The target is an ArsR family transcriptional regulator.

Target sequence: MSDYLEKRVKPIRRAIILGFLERSKAYTSNADILMSVINGTPDGVTAYYSEVVEDLRWLEEKGYVVLNGLNTIVVEATPAGRRIARRENVDPGIARDTPEV

Starting binder sequence: SINYRYTPEEIKTEIELLIGHYEQFVETKDSVSRKALESALRILKALDRSGQLSPADRAKFLEYAGKAEAFLAAN

The predicted pose of the binder on its target:
Amino acid sequence: MSDYLEKRVKPIRRAIILGFLERSKAYTSNADILMSVINGTPDGVTAYYSEVVEDLRWLEEKGYVVLNGLNTIVVEATPAGRRIARRENVDPGIARDTPEV
Amino acid sequence: SINYRYTPEEIKTEIELLIGHYEQFVETKDSVSRKALESALRILKALDRSGQLSPADRAKFLEYAGKAEAFLAAN
């Protein structure tokens, strides 16, 4: 179970996040909207809010997003995160083959 | 449900996200953009029910909520 989570589930969620941000105005959304996007994607991958926050912090640490907010988490993709979303770069912690949105 | 009181700046950001995701769904009509728009609506409806929207913010929310709901029903 632990290898499946780290090698499959988390990389898929991170890819969904960056892929959606790339298609979003100003490459920006928030954690609640992103949780709905993940849970609405047909691939069967689901996430609790805390798991979305963990993925967002992972993406921030890697320099792929900027997080802001006091009572909500506003998320903006960086140029590096956008390159991942466009498959112009790779990261083993982010899936390359995600469901098309 | 909204558990915390948002700052005025956070509320304006949520309105901008509603507008942006509405425009995105109008353009793409895909299921993911639909989910994003529905989520943005839910958030602002909850903020409105809890009395957190200023009169100006509420007017802008209702304008775009009306547009978004009409487009969702048609698509």

All structures and binding effects described here were inferred by computation, and none was observed experimentally.

## Round 1: position 14

Glu14 in the binder's first helix was changed to Asn, and predicted affinity decreased relative to the starting design. Glu14 had formed a hydrogen bond with target Asn30, and the new side chain did the same. Elsewhere, binder Gln24 no longer rested against target Phe20. Asn is shorter than Glu and uncharged, so it may have kept the bond only with poorer geometry or a small shift of the helix. The starting sequence remained the working design.

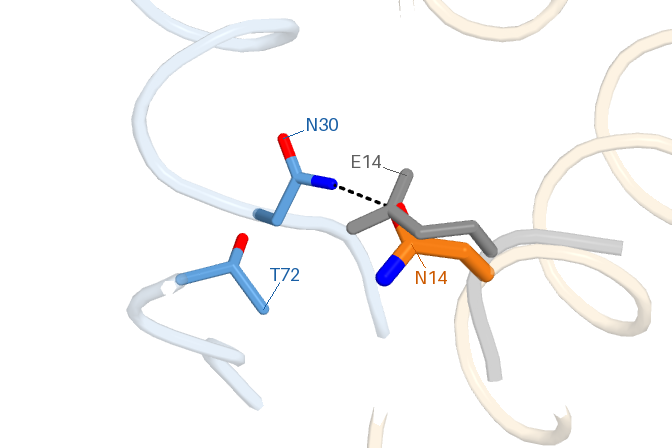
Glu14 to Asn near target Asn30 and Thr72, with the old side chain in gray, the new one in orange and target residues in blue. Dashes in these pictures mark polar contacts in a single prediction; the text counts only contacts that most of the models share.

## Round 2: position 40

The substitution Ala40 to Ser, in the binder's second helix, scored far below the working design. Ala40 had only grazed target Ile33, and the variant could not be placed on the target with confidence. Ser adds a hydroxyl that is costly to bury without a partner, and it favors helices less than Ala does. Either property could have mattered beside a nonpolar residue such as Ile33. Ala40 was retained.

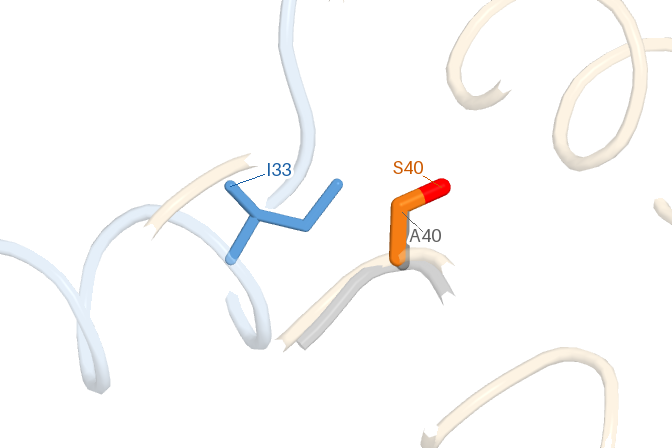
Ala40 to Ser, shown with target Ile33.

## Round 3: position 21

With His21 to Tyr in the first helix, the binder outperformed the working design in silico. His21 had packed against target Phe20 and Ile33 and made a hydrogen bond to target Ser29. Tyr preserved these interactions and also reached target Ser24, both touching it and hydrogen bonding to it, although binder Gln24 lost its contact with target Phe20.

This part of the target combines nonpolar side chains with serines. Tyr probably suited it because its ring can cover the former while its hydroxyl extends to the latter. Tyr21 was carried forward.

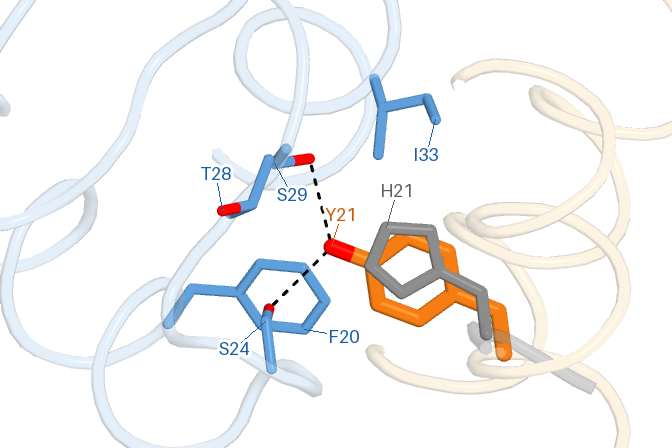
His21 to Tyr among target Phe20, Ser24, Thr28, Ser29 and Ile33.

## Round 4: positions 17 and 49

Leu17 to Phe in the first helix was combined with Arg49 to Ala in the second, and predicted binding was stronger. Phe17 lay against target Thr28, Ser29, Asn30 and Ile33, just as Leu17 had, while binder Thr13 lost contact with target Val74. Position 49 had no persistent contact with the target as either Arg or Ala.

A broad, flat ring might cover this patch more fully than a branched aliphatic side chain, but this round alone could not apportion the gain between the substitutions. Both entered the working design.

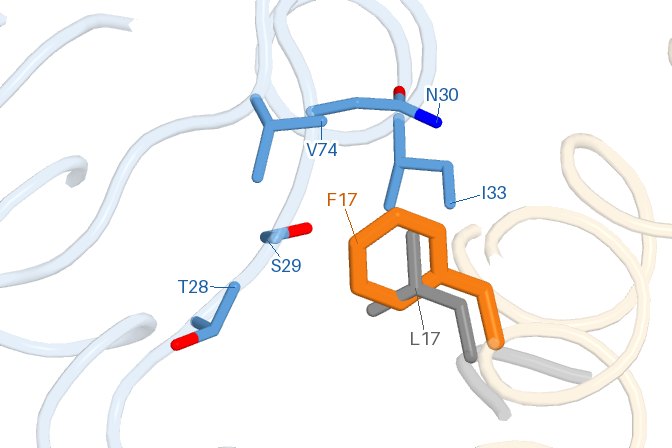
Leu17 to Phe beside target Thr28, Ser29, Asn30, Ile33 and Val74.

## Round 5: position 4

Tyr4 to Arg, in the binder's N-terminal loop, caused a large decrease in predicted affinity. Tyr4 had packed against target Asn71. Arg kept that contact and added a hydrogen bond to the backbone of the same residue. However, binder Tyr6 came away from target Thr72, and binder Ser33 lost a hydrogen bond to target Arg23, on a different part of the interface.

These losses suggest that the binder sat differently on the target, at a cost that the new local bond did not repay. Tyr4 was kept.

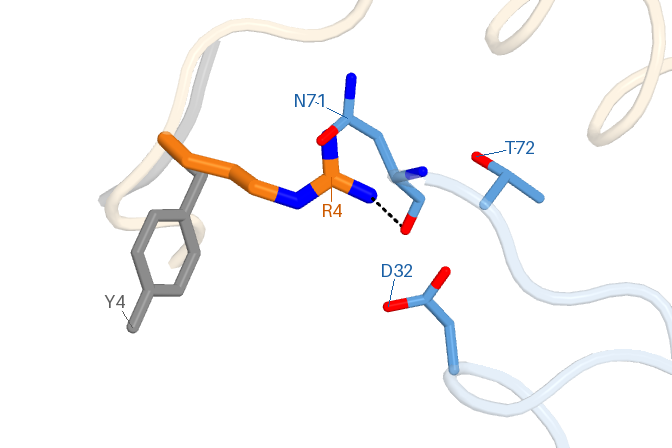
Tyr4 to Arg near target Asp32, Asn71 and Thr72, with the old binder superimposed on the new pose.

## Round 6: position 6

Further along the same loop, Tyr6 to Leu scored above the working design. Leu packed against target Asn71 and Thr72 as Tyr had, and binder Tyr4 ceased to touch target Asn71. The tyrosine ring and hydroxyl were therefore dispensable at position 6 in the model. A more compact nonpolar side chain may have fitted this target loop more easily, although the contacts themselves did not account for the gain. Leu6 was adopted.

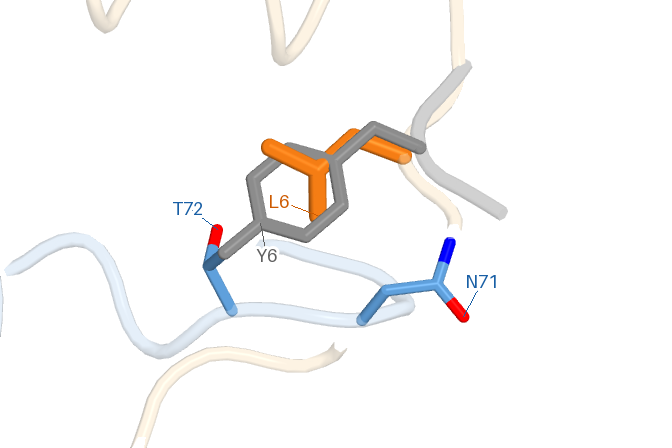
Tyr6 to Leu against target Asn71 and Thr72.

## Round 7: positions 10 and 23

Glu10 to Met and Glu23 to Ala, both in the first helix, together underperformed the working design in silico by a wide margin. No reliable pose was obtained. Glu10 had hydrogen bonded to the backbone of target Leu70 and Asn71, and it had further engaged Asn71 through packing and side-chain hydrogen bonding. Glu23 had formed a salt bridge with target Lys25 in the starting design, but by this stage had no stable target contact.

Met cannot reproduce the hydrogen bonding of a carboxylate, which made position 10 the likelier cause, though the pairing left this unproven. Neither substitution was kept.

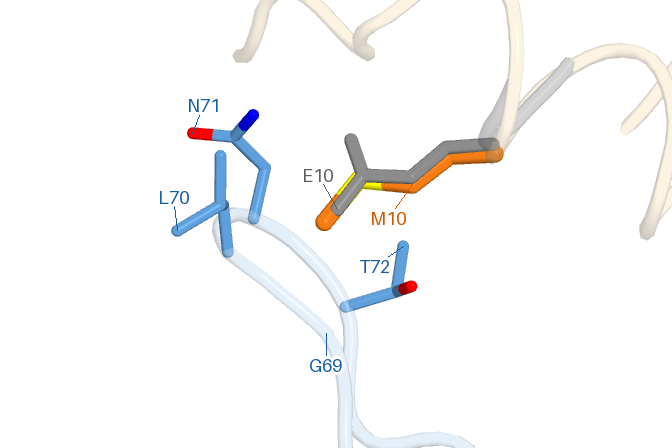
Glu10 to Met near target Gly69, Leu70, Asn71 and Thr72, with the variant superimposed on the earlier design's pose.

## Round 8: positions 21 and 60

Tyr21 to His, a return to the starting residue, was paired with Lys60 to Arg in the third helix. Predicted binding was much weaker. His21 still packed against target Phe20 and Ile33, but it lacked the contact with target Ser24 and the hydrogen bonds to target Ser24 and Ser29. Binder Phe17 gained a contact with target Val74. Neither Lys nor Arg at position 60 engaged the target consistently.

Together with round 3, where position 21 changed alone, this pointed to the reach of the tyrosine hydroxyl as important, without excluding an effect of Arg60. The working design kept Tyr21 and Lys60.

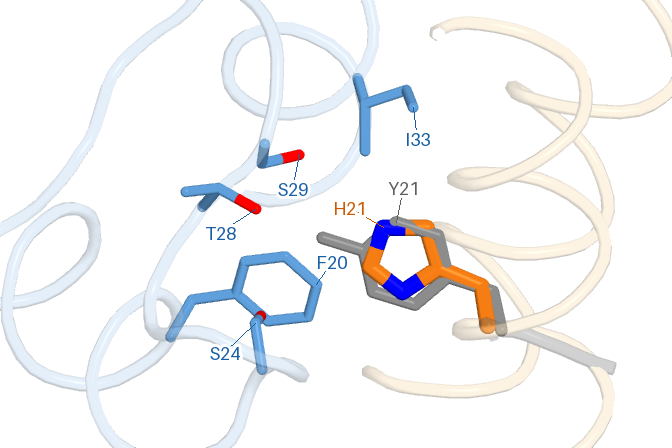
Tyr21 to His among target Phe20, Ser24, Thr28, Ser29 and Ile33.

## Round 9: position 17

When Phe17 was returned to Leu on its own, predicted affinity decreased sharply. Both side chains packed against target Thr28, Ser29, Asn30 and Ile33. With Leu, however, contacts around the target loop rearranged. Binder Tyr4 packed against target Asn71 and hydrogen bonded to its backbone, binder Thr7 met target Leu70, and binder Glu10 lost its hydrogen bond to the Asn71 side chain.

This round isolated position 17 and supported Phe as a source of the gain in round 4. Since its partners were unchanged, the advantage of Phe probably lay in how well it filled the site and seated the helix. Phe17 stayed.

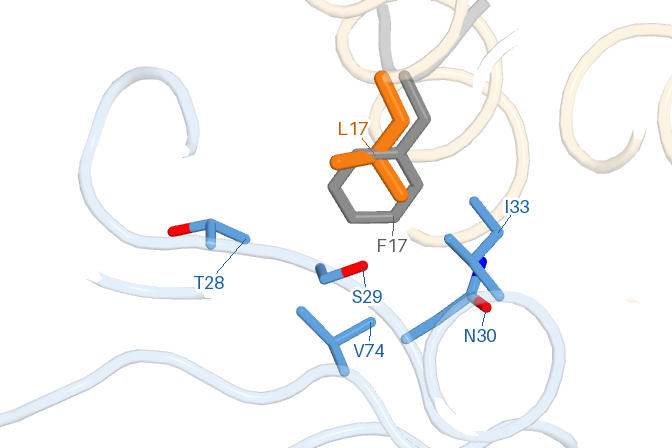
Phe17 to Leu beside target Thr28, Ser29, Asn30, Ile33 and Val74.

## Round 10: position 18

Leu18 to Phe, at the next position in the first helix, scored below the working design. Neither residue made lasting contact with the target, so the interface offered no direct explanation. The bulkier ring may have disturbed the binder's own packing. Leu18 was retained.

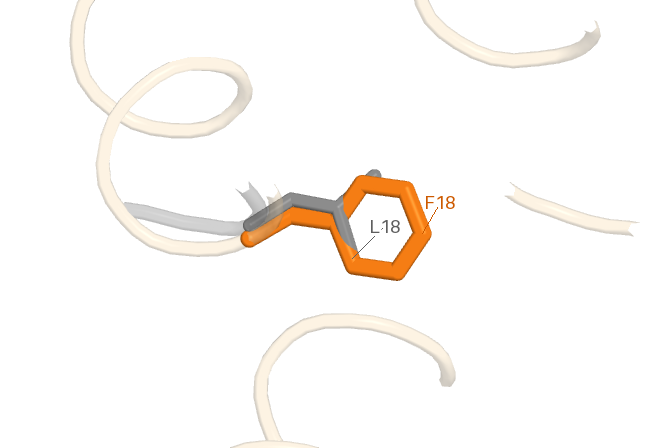
Leu18 to Phe, with no target residue near enough to be drawn.

## Round 11: position 72

Leu72 to Met, near the end of the binder's third helix, increased predicted affinity. This position had no persistent target contact before or after the change. Any benefit was presumably indirect, perhaps because the flexible, unbranched Met side chain settled more comfortably within the binder. Met72 became part of the working design.

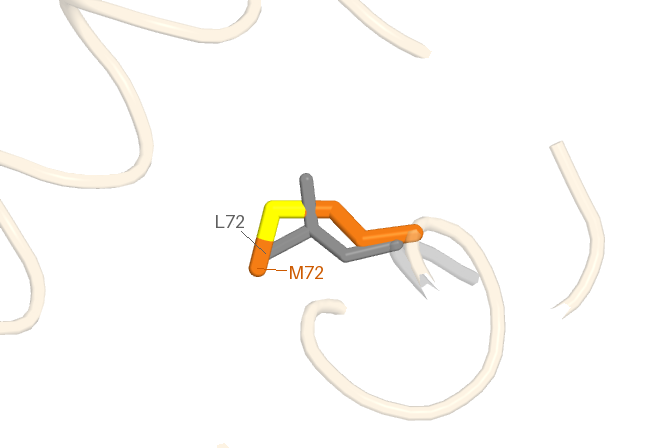
Leu72 to Met, with no target residue within range of the view.

## Round 12: position 10

Glu10 to Ile gave far weaker predicted binding. The hydrogen bonds from Glu10 to target Leu70 and Asn71 disappeared, and Ile only brushed target Thr72 and Val74. Binder Arg5 also lost its backbone hydrogen bond to target Asn71, and binder Leu6 no longer packed against that residue.

Glu10 thus appeared to secure the target loop against the binder's N-terminal segment. A carboxylate can accept hydrogen bonds from exposed amide groups, which a hydrocarbon side chain cannot do, and the same reasoning fitted the Met variant of round 7. Glu10 was kept.

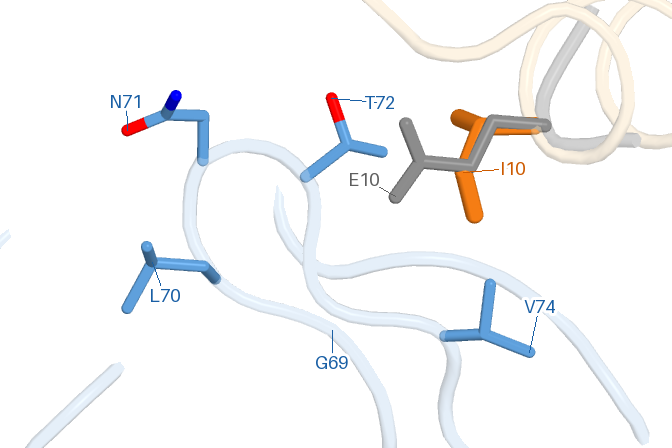
Glu10 to Ile near target Gly69, Leu70, Asn71, Thr72 and Val74.

## Round 13: position 17

The Phe17 to Gln variant scored well below the working design, a large loss. Phe had covered target Thr28, Ser29, Asn30 and Ile33, whereas Gln yielded no dependable model of the complex. Although most of these target residues are polar, a flexible amide was no substitute for the ring. The patch seemed to reward nonpolar coverage more than the opportunity for hydrogen bonding. The working design was unchanged.

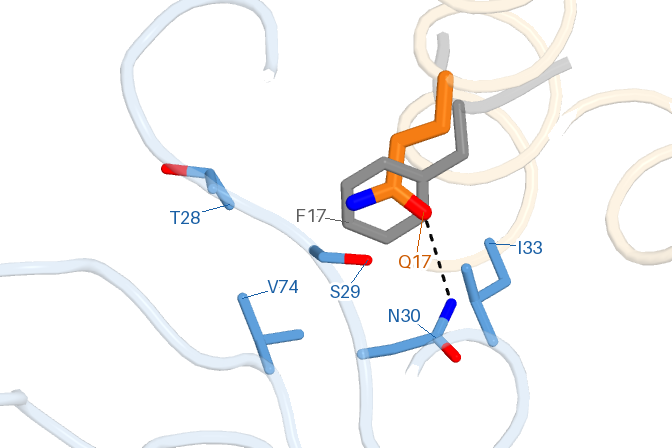
Phe17 to Gln, shown with target Thr28, Ser29, Asn30, Ile33 and Val74.

## Round 14: position 17

Phe17 to His underperformed heavily in silico. The placement of the binder was again too uncertain for contacts to be assigned. His is flat and aromatic, but it is smaller and much more polar than Phe. Taken with the Leu and Gln variants, the result suggested that the surface from target Thr28 to Ile33 called for a side chain that was both large and hydrophobic. Phe17 was retained.

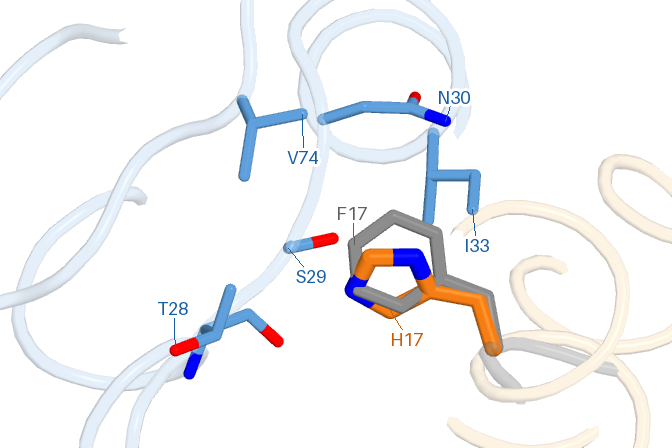
Phe17 to His near target Thr28, Ser29, Asn30, Ile33 and Val74, with the variant overlaid on the earlier design's pose.

## Round 15: position 30

Predicted affinity decreased greatly with Asp30 to Arg, in the loop between the binder's first and second helices. Asp30 had formed a salt bridge with target Arg23, and the variant had no trustworthy pose. Reversing the charge would remove that attraction and bring like charges together, a plausible reason for the loss. Asp30 was kept.

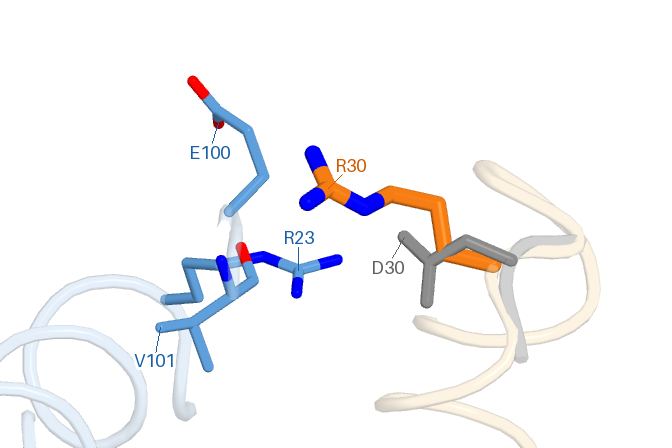
Asp30 to Arg near target Arg23, Glu100 and Val101, with the variant overlaid on the earlier design's pose.

## Round 16: position 16

Glu16 to Asp, in the first helix, left predicted binding essentially unchanged. Glu16 had made only marginal contact with target Lys25, and the shorter Asp made no sustained contact. The substitution conserved the charge and gave up an interaction that apparently contributed little. The working design kept Glu16.

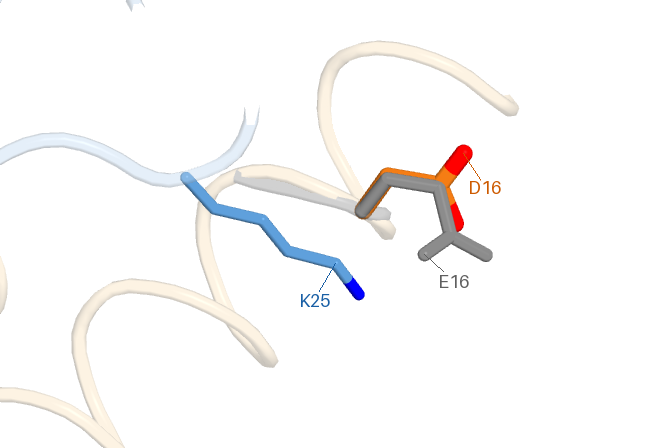
Glu16 to Asp, shown with target Lys25.

## The resulting design

The best design was the one established in round 11. It carried Tyr6 to Leu, Leu17 to Phe, His21 to Tyr, Arg49 to Ala and Leu72 to Met. It far outperformed the starting design in silico, and its interface was modelled with confidence.

Final binder sequence: SINYRLTPEEIKTEIEFLIGYYEQFVETKDSVSRKALESALRILKALDASGQLSPADRAKFLEYAGKAEAFMAAN

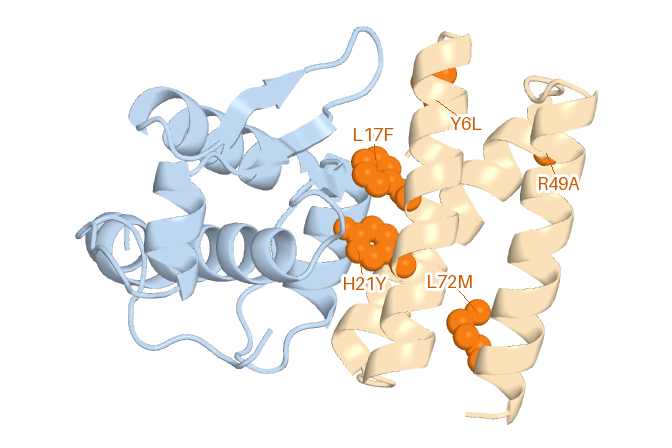
The whole final complex, with the target in pale blue, the binder in pale orange and side chains that differ from the start as orange spheres.

## What the predictions favored

On the binder's first helix, the predictions favored a large hydrophobic ring at position 17, over target Thr28, Ser29, Asn30 and Ile33. At position 21 they favored Tyr, whose ring met target Phe20 and Ile33 and whose hydroxyl could reach target Ser24 and Ser29. Glu was preferred to Asn at position 14, facing target Asn30.

Polar interactions held either end of the modelled interface. At one end, the carboxylate of binder Glu10 engaged target Leu70 and Asn71, supported by the backbone of binder Arg5 and the compact, nonpolar binder Leu6. At the other, binder Asp30 and Ser33 engaged target Arg23.

On the second helix, binder Val32 packed against target Phe20, Val37 and Val101, and binder Ala36 against target Phe20. Binder Lys35 rested on target Gly40, while binder Ser39 touched target Ile33 and hydrogen bonded to target Ser36. These positions, like Arg5 and Ser33, were never varied, so their best side chains remained unknown. Away from the interface, binder Met72 and Leu18 were preferred for reasons the contacts did not reveal.

The predictions argued against nonpolar replacements for binder Glu10, smaller or more polar residues at position 17, His at position 21, Arg at position 4, Ser at position 40 beside target Ile33, and a positive charge at position 30 opposite target Arg23.